The target was a bacterial NinG protein, with the sequence: MNSTIIRKKRKLDCGCYDYAFSKNLCKAHATIKSTQKRVEKHEEQEESESIQNLISDLDFVFSHYIRNKYADDKGFVECYTCSKKAPIAEMSNGHYTSRSNYGLRFMEDNCRVQCYACNSKHETDITPFKIALEKEKQGITEWLETQARQVYKPTREELKQLLAEYRYKLNDVKKKFKK

The starting binder was an antibody Fv, with these heavy and light chains: VH: EVQLQESGPSLVKPSQTLSLTCSVTGDSVRDGSWSWIRKFPGNKLEYMGYIQDDGSTYYHPSLKSRISITRDTSKNQYYLQLNSVTTEDTATYYCASRKNNVWGAGTTVTVSS VL: DIVLTQSPATLSVTPGDSVSLSCRASQSIDKYLHWYQQKSHESPRLLIKYTNELLSGIPSRFSGSGSGTDFTLSINSVETEDFGMYFCQQFYDSPPTFGGGTKLEIK

Structure prediction before any mutation:
């Protein structure tokens, strides 16, 4: 036969006179507290996802800025490492130091336009990119490599400021196509 | 280990839209370049297009007016949409990672009344 | 578009034979030529990238050579698991294109 637990109402920590449900709270207040914890956890996840969305938006805008910046007034751009010329839409934004480094991911000196073949080969052989950068600006690769050792994690506000900046810059460089 | 798997309908009627999903495990669709390739009857391969790490896309010129490649980074999936299909779109469709040099198993789509 | 012409269309051999498969491009693609193998009921597998860079896990009996417009995939001492289709692919110019394939089959 089932055992019967005899419970008494008492004054709880929430101020109610009721049966204890959880952590000396009545059922209603225990439910409210549990809901508040779940909401707090959800808000932390939304903030993290918002930063990733801002990074994705900035990746898009920044890449288009780089490709348009180096394009001629007819919308063709030359691959930095093999000199192939193609429309902006067929090119990629090549990074000298890894995109995983947020300090340099959106730094213009770290980025040049590459065709997809060169950009893909870059993962195993950075030497052509290094040679081209040093020919353009002596010492730049040492400087970039030094900056790459710094740890940087952008805030949501910093990403919003960069996104606004590069939206403006992209719009500005595209004016060369309006003749 | 990076794995790709195509999913979607095996039969589509002419004039309809073909929609396929590539589910990716072992890497993020935020990184690298993610492609759609198809193999026609008779063993002819066509590179349809890709979406790259910055979200921009490239499409084969013959498909440009009716193709769309998109991604959902929260689901780690990317998608093919091909509008106004005809029987000539009957093929085996593959998703592929250029970065990881891996292809999905492929899914055969027949366009027929 | 850059046309890749593969020859022969079919190559019938006995295991142990050494073979060469040809891929010719309609214009120079430098060294941006890749080789794929596709066995029956499987997806394509990349063997060689950039003309002669053998992927990890691919047997050393496979090799690639060429530049510009003429490229060769060589298989030294064909094994029974090597039978299937072989495709070349260029990623030098848009659109990326594939050759028509060479079928390697048992004599």
């Amino acid at each position: 036969m089932n055992s019967t637990i005899i419970r008494k109402k008492r004054k709880l920590d929430c101020g109610c006179y009721d049966y204890a449900f959880s952590k000396n709270l009545c059922k209603a207040h225990a439910t409210i507290k549990s809901t508040q914890k779940r909401v707090e956890k959800h808000e932390e996840q939304e903030e993290s996802e918002s930063i990733q969305n801002l990074i994705s938006d900035l990746d898009f805008v920044f890449s288009h800025y780089i490709r348009n910046k180096y394009a001629d007034d007819k919308g063709f751009v030359e691959c930095y490492t093999c000199s192939k010329k193609a429309p902006i839409a067929e090119m990629s934004n090549g990074h000298y130091t890894s995109r995983s480094n947020y300090g340099l991911r959106f730094m213009e000196d770290n980025c040049r336009v590459q065709c997809y073949a060169c950009n893909s080969k870059h993962e195993t052989d950075i030497t052509p990119f290094k040679i081209a950068l040093e020919k353009e600006k002596q010492g730049i690769t040492e400087w970039l490599e030094t900056q790459a050792r710094q740890v940087y994690k952008p805030t949501r506000e910093e990403l919003k400021q960069l996104l606004a900046e590069y939206r403006y810059k992209l719009n500005d460089v595209k004016k060369k196509f309006k003749k | 280990e990076v794995q790709l798997q195509e999913s979607g309908p095996s039969l589509v009627k002419p004039s309809q839209t073909l929609s396929l999903t590539c589910s990716v495990t072992g890497d993020s669709v935020r990184d690298g370049s993610w492609s759609w390739i198809r193999k026609f009857p008779g063993n002819k391969l066509e590179y349809m297009g890709y979406i790259q790490d910055d979200g921009s896309t490239y499409y084969h010129p013959s498909l440009k007016s009716r193709i769309s490649i998109t991604r959902d980074t929260s689901k780690n999936q990317y998608y093919l949409q091909l509008n106004s299909v005809t029987t000539e779109d009957t093929a085996t469709y593959y998703c592929a990672s250029r970065k990881n040099n891996v292809w999905g198993a492929g899914t055969t789509v027949t366009v027929s009344s | 578009d850059i046309v890749l012409t593969q020859s022969p269309a079919t190559l019938s051999v006995t295991p142990g034979d050494s073979v060469s498969l040809s891929c010719r491009a309609s214009q120079s693609i430098d060294k941006y030529l890749h080789w794929y193998q596709q066995k029956s009921h499987e997806s394509p597998r990349l063997l060689i990238k950039y003309t002669n860079e053998l992927l990890s896990g691919i047997p050393s009996r496979f090799s690639g050579s060429g530049s510009g417009t003429d490229f060769t995939l060589s298989i030294n001492s064909v094994e029974t698991e090597d039978f299937g289709m072989y495709f070349c692919q260029q990623f030098y110019d848009s659109p990326p294109t594939f050759g028509g394939g060479t079928k390697l089959e048992i004599k």

Residues are numbered sequentially along each chain. The site was largely helical, with Asp59, Ser63, Arg67 and Arg99 of the target facing the second heavy-chain loop, Lys84 and Lys121 facing the light chain, and Glu90 and Tyr116 meeting both chains. All structures and binding effects described here, however plausible, were computed rather than measured.

## Round 1: heavy Q52S

With heavy Q52S, the binder was predicted to hold the target less tightly than the starting design, the first incumbent. Heavy Gln52 had hydrogen-bonded to the backbone of target Met91 and rested against Ser92. Serine was probably too short to do the same, although the variant could not be placed reliably.

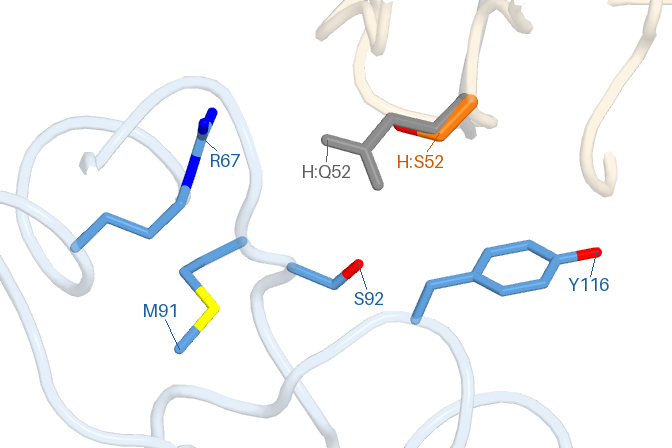
Heavy Q52S near target Met91 and Ser92, with the old side chain gray, the new one orange and target residues blue. In every panel, a dashed line is a polar contact in that particular model; the text goes by what most predictions agree on, which may be fewer bonds.

## Round 2: heavy D53S

Modelled with the target, the heavy D53S variant seemed a far weaker binder. Heavy Asp53 had lain against target Arg99 in a salt bridge. No dependable structure emerged for neutral serine, suggesting that the charge pair mattered.

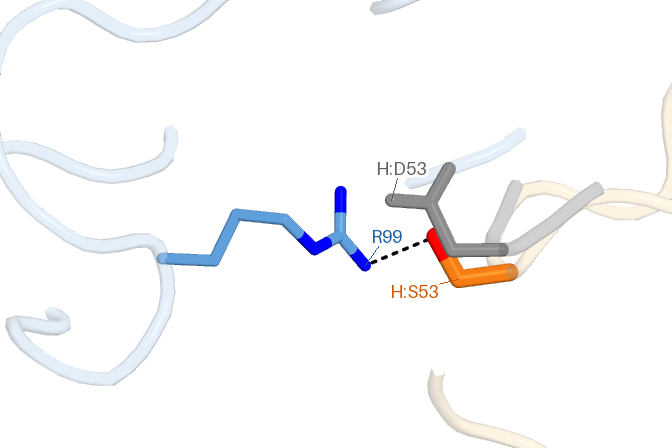
Heavy D53S beside target Arg99.

## Round 3: heavy D54S

For heavy D54S, the predicted strength of binding shrank sharply. Heavy Asp54 had contacted target Asp59, hydrogen-bonded to Ser63 and formed a salt bridge with Arg67. The variant's placement was uncertain, but a hydroxyl apparently could not replace a carboxylate serving two partners.

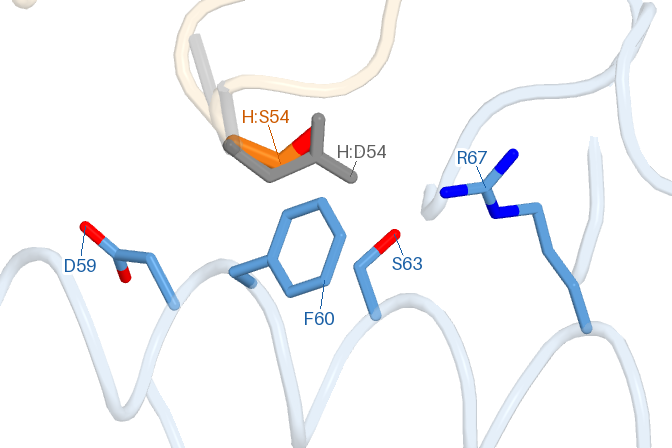
Heavy D54S, laid onto the incumbent's pose, near target Ser63 and Arg67.

## Round 4: heavy D54P

Heavy D54P was evaluated next and badly hurt computed binding, again leaving no trustworthy complex. Proline offered neither a charge for target Arg67 nor a side-chain hydrogen bond for Ser63, and its ring may also have strained the loop.

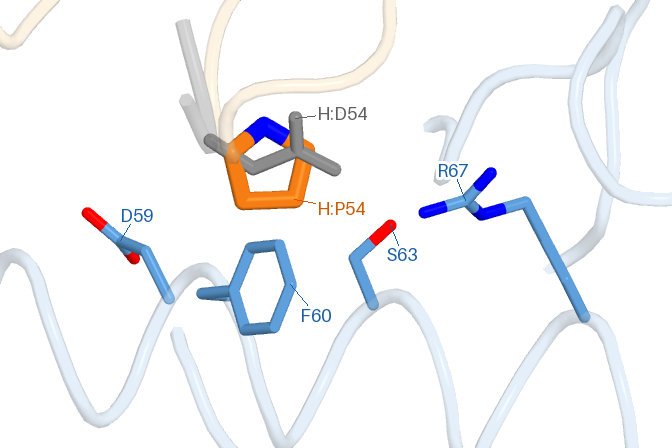
Heavy D54P near target Asp59, Ser63 and Arg67.

## Round 5: heavy S56H

The heavy S56H variant was predicted to associate far less readily than the incumbent. Heavy Ser56 had hydrogen-bonded to target Arg67. A bulky imidazole may have crowded that arginine, though the model was too uncertain to show it.

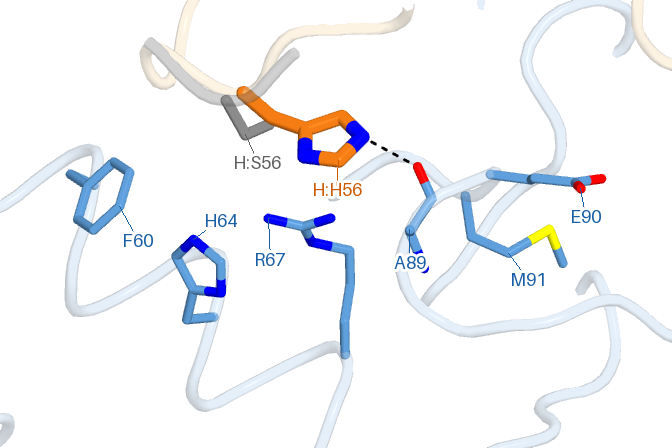
Heavy S56H among target Phe60, His64, Arg67 and Glu90.

## Round 6: heavy R30K

With heavy R30K, the modelled binder held the target about as tightly as before. Heavy Arg30 had leaned on target Gln52, and lysine hydrogen-bonded to it instead. Either long, basic side chain seemed adequate in this background, and the incumbent stayed.

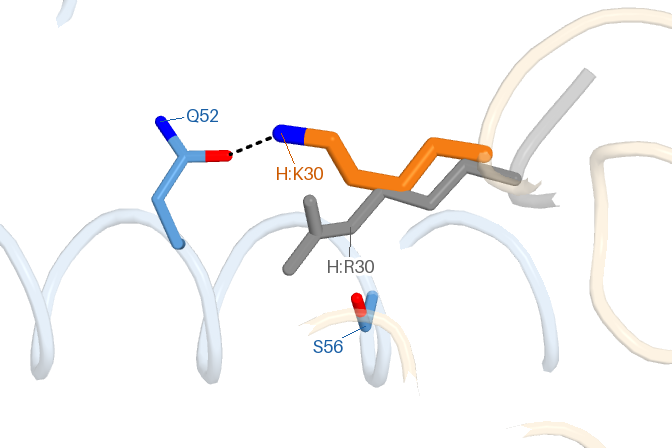
Heavy R30K near target Gln52 and Ser56.

## Round 7: heavy D53E

In the modelled complex, heavy D53E seemed essentially no different as a binder and was not adopted. Glutamate kept both the packing and the salt bridge with target Arg99. Set beside round 2, this implied that charge counted for more than exact length.

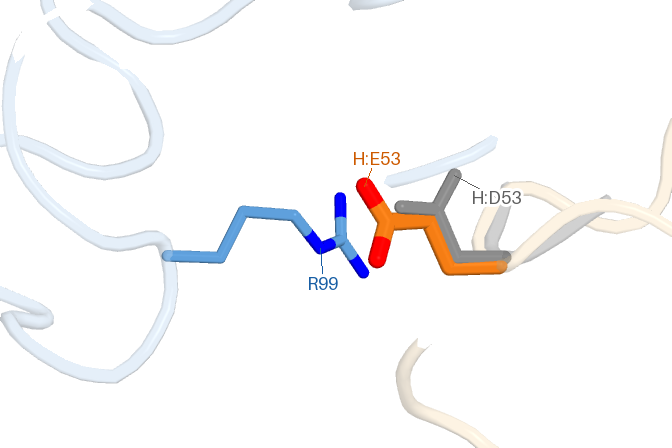
Heavy D53E beside target Arg99.

## Round 8: light S94R

For light S94R, predicted binding grew stronger, and the variant became the incumbent. Light Ser94 had touched and hydrogen-bonded to target Glu90. Arginine bonded to that residue's backbone, formed no salt bridge, and also packed against Tyr116, which may explain the gain.

Elsewhere, light Pro96 reached target Tyr116, light Phe91 reached Ser120 and heavy Asp31 paired with Arg105. Some contacts lapsed, including the bond from heavy Ser56 to target Arg67.

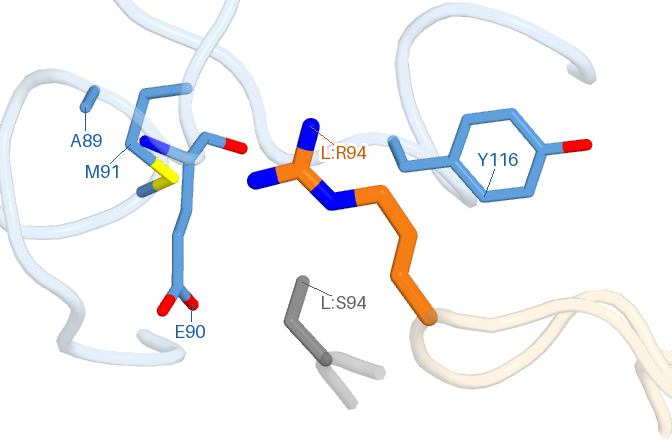
Light S94R near target Glu90 and Tyr116.

## Round 9: light R94K

Light R94K, when evaluated, severely hurt predicted binding and gave no reliable structure. Lysine kept the positive charge, so charge alone was unlikely to account for arginine's benefit. Its small charged tip may have been poorly suited to packing against target Glu90 and Tyr116.

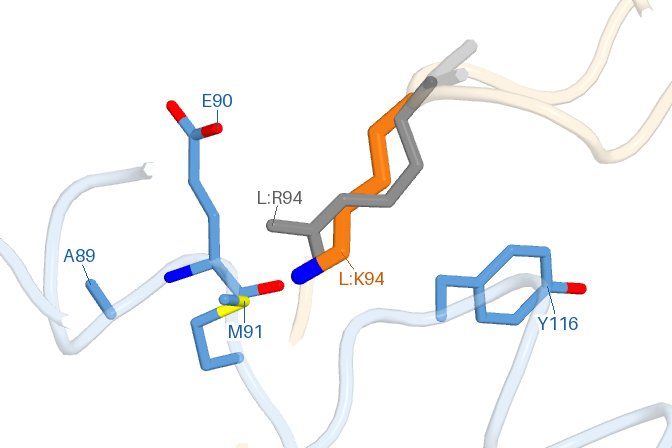
Light R94K near target Glu90 and Tyr116.

## Round 10: heavy R30K

Made on the new incumbent, heavy R30K was predicted to associate far less readily, and its position on the target was unresolved. Heavy Arg30 had only grazed the target, at Gln52, Ile55 and Arg105 among others, so its contacts did not explain the drop. The contrast with round 6 suggested that a swap's effect depended on its background.

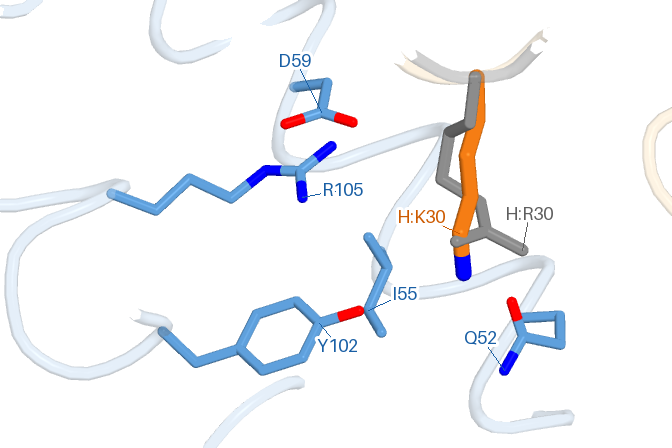
Heavy R30K, laid onto the incumbent's pose, near target Gln52, Ile55 and Arg105.

## Round 11: light N52S

With light N52S, the binder was predicted to grip the target more tightly, and the swap was kept. Neither asparagine nor serine made lasting contact with the target, so any effect was presumably indirect. Light Tyr32 and Phe91 gained packing against target Lys121, while heavy Lys99 lost touch with Glu123.

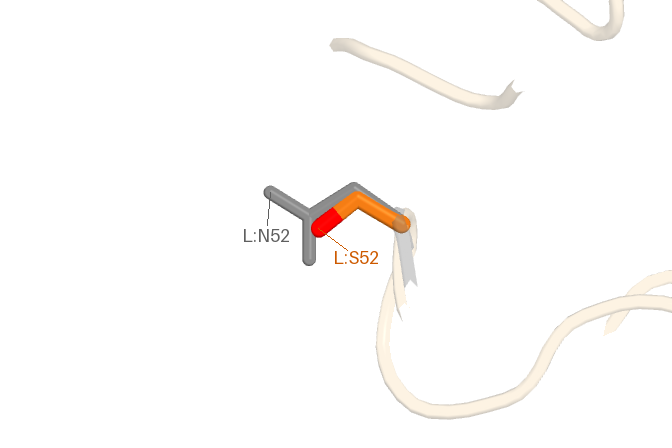
Light N52S, with the old binder laid onto the new pose and no target residue close enough to draw.

## Round 12: light F91H

The light F91H variant, modelled on the target, seemed a weaker binder. Light Phe91 had packed against target Tyr116, Ser120 and Lys121, whereas histidine touched only Tyr116. Its new hydrogen bond to that tyrosine apparently did not repay the loss of a broad nonpolar surface. Heavy Arg30 also came near the like charge of target Arg105.

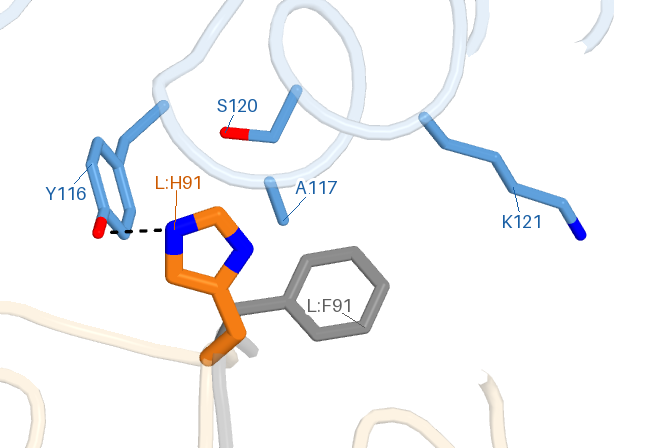
Light F91H near target Tyr116, Ser120 and Lys121.

## Round 13: light R94L

For light R94L, the computed strength of binding grew greatly, making this the incumbent. Leucine gave up the hydrogen bond to the backbone of target Glu90 but still packed against Glu90 and Tyr116. The four residues tried here suggested that the position rewarded packing, best supplied without a charge.

Heavy Asp31 also formed a salt bridge with target Arg99, heavy Gln52 bonded to the Met91 backbone, and heavy Asp54 packed against Asp59. Heavy Arg30 withdrew from target Ile55 and Arg105.

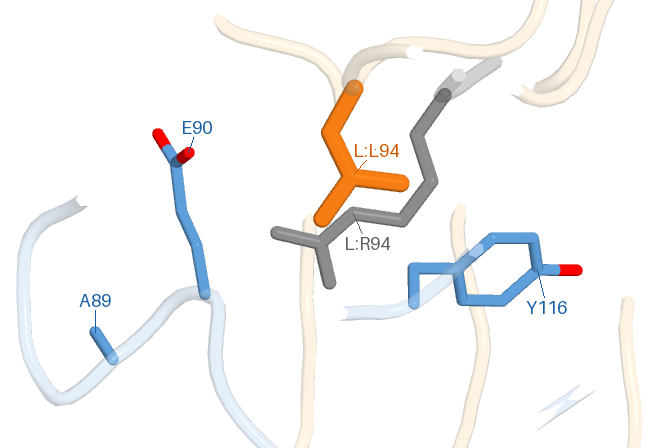
Light R94L near target Ala89, Glu90 and Tyr116.

## Round 14: heavy D54V

Evaluation of heavy D54V showed heavy damage to predicted binding, with no credible complex. Valine could make neither the hydrogen bond to target Ser63 nor the salt bridge to Arg67. Like serine and proline, it lacked the carboxylate that this spot seemed to require.

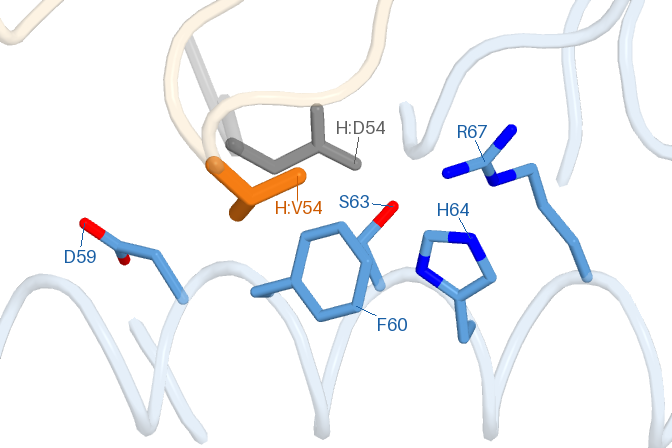
Heavy D54V, laid onto the incumbent's pose, near target Ser63 and Arg67.

## Round 15: heavy R98H

The heavy R98H variant was expected to associate less readily than the incumbent. Heavy Arg98 had packed against target Tyr116 and Ser120, hydrogen-bonded to Asn119 and Ser120, and formed a salt bridge with Glu123. Histidine merely brushed Tyr116 and Ser120, probably because it was shorter and mostly neutral. Light Phe91 and Leu94 also lost their respective contacts with those target residues, Ser120 and Tyr116.

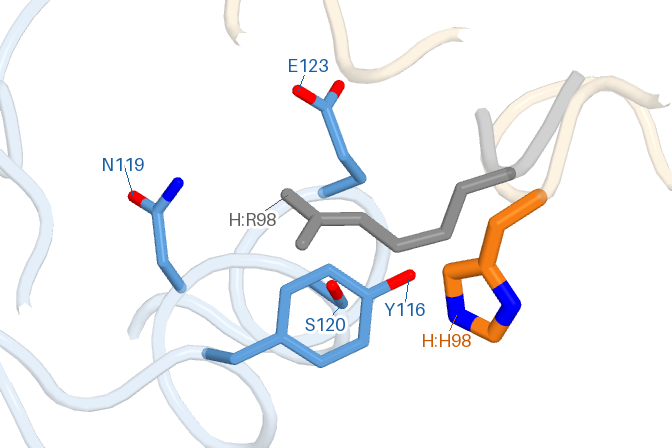
Heavy R98H near target Tyr116, Asn119, Ser120 and Glu123.

## Round 16: heavy S33H

With heavy S33H, the modelled binder held the target more tightly and became the incumbent. Heavy Ser33 had scarcely reached target Tyr116, whereas histidine packed against it, plausibly filling spare room beside the ring. Heavy Arg98 also gained a hydrogen bond to the backbone of target Asn119.

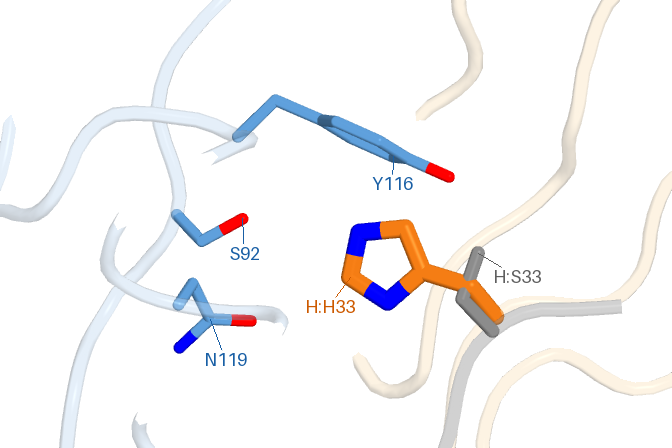
Heavy S33H near target Ser92, Tyr116 and Asn119.

## Round 17: heavy Q52M

Modelled in the complex, heavy Q52M seemed a far weaker binder. Heavy Gln52 had hydrogen-bonded to target Ser92 and the Met91 backbone, while methionine only rested against Ser92. Heavy Tyr58 lost contact with target Glu90, and heavy Arg98 lost its bonds to Asn119. With round 1, this suggested a need for both reach and a polar tip.

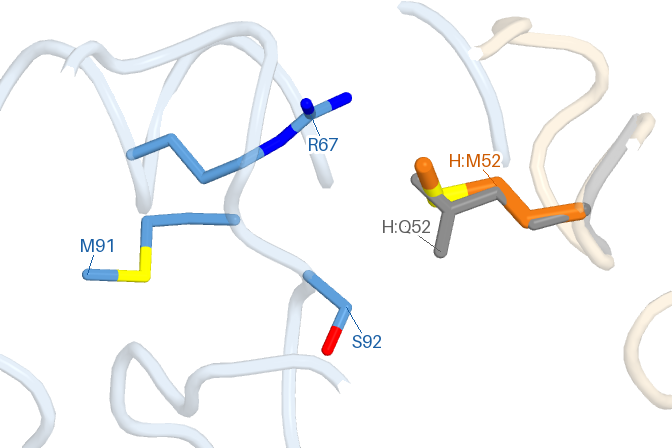
Heavy Q52M near target Arg67, Met91 and Ser92.

## The final design

The best design was the incumbent from round 16, which carried heavy S33H + light N52S + light S94L. It was predicted to bind far more strongly than the start, through a confidently modelled interface. Its sequence was: VH: EVQLQESGPSLVKPSQTLSLTCSVTGDSVRDGHWSWIRKFPGNKLEYMGYIQDDGSTYYHPSLKSRISITRDTSKNQYYLQLNSVTTEDTATYYCASRKNNVWGAGTTVTVSS VL: DIVLTQSPATLSVTPGDSVSLSCRASQSIDKYLHWYQQKSHESPRLLIKYTSELLSGIPSRFSGSGSGTDFTLSINSVETEDFGMYFCQQFYDLPPTFGGGTKLEIK

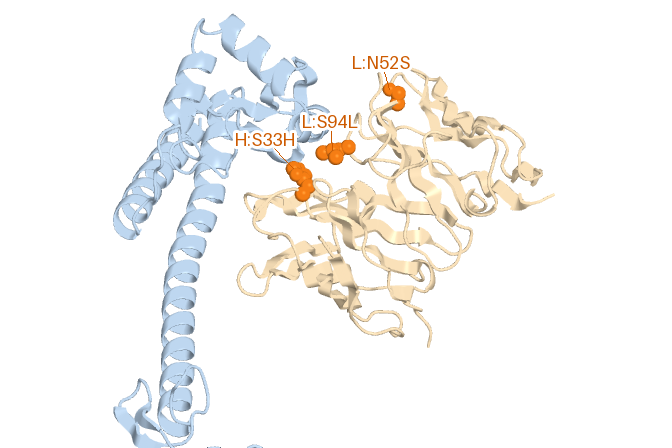
The whole final complex, with the target pale blue, the binder pale orange and the changed side chains as orange spheres.

The predictions favored surrounding target Tyr116 with packing side chains: histidine at heavy 33, phenylalanine at light 91 and leucine at light 94, alongside heavy Tyr50 and light Pro96. They also favored a polar network, with an acid at heavy 53 for target Arg99, aspartate at heavy 54 for Ser63 and Arg67, and a small serine at heavy 56. Glutamine suited heavy 52, facing target Met91 and Ser92, and arginine suited heavy 98, facing Asn119, Ser120 and Glu123. Serine was preferred at light 52, despite lacking steady contact.

The predictions disfavored neutralizing heavy 53 or 54, removing the amide at heavy 52, and placing histidine at heavy 56, heavy 98 or light 91. They also argued against treating lysine as a safe substitute for arginine, since that swap was costly at light 94 and, in one background, at heavy 30.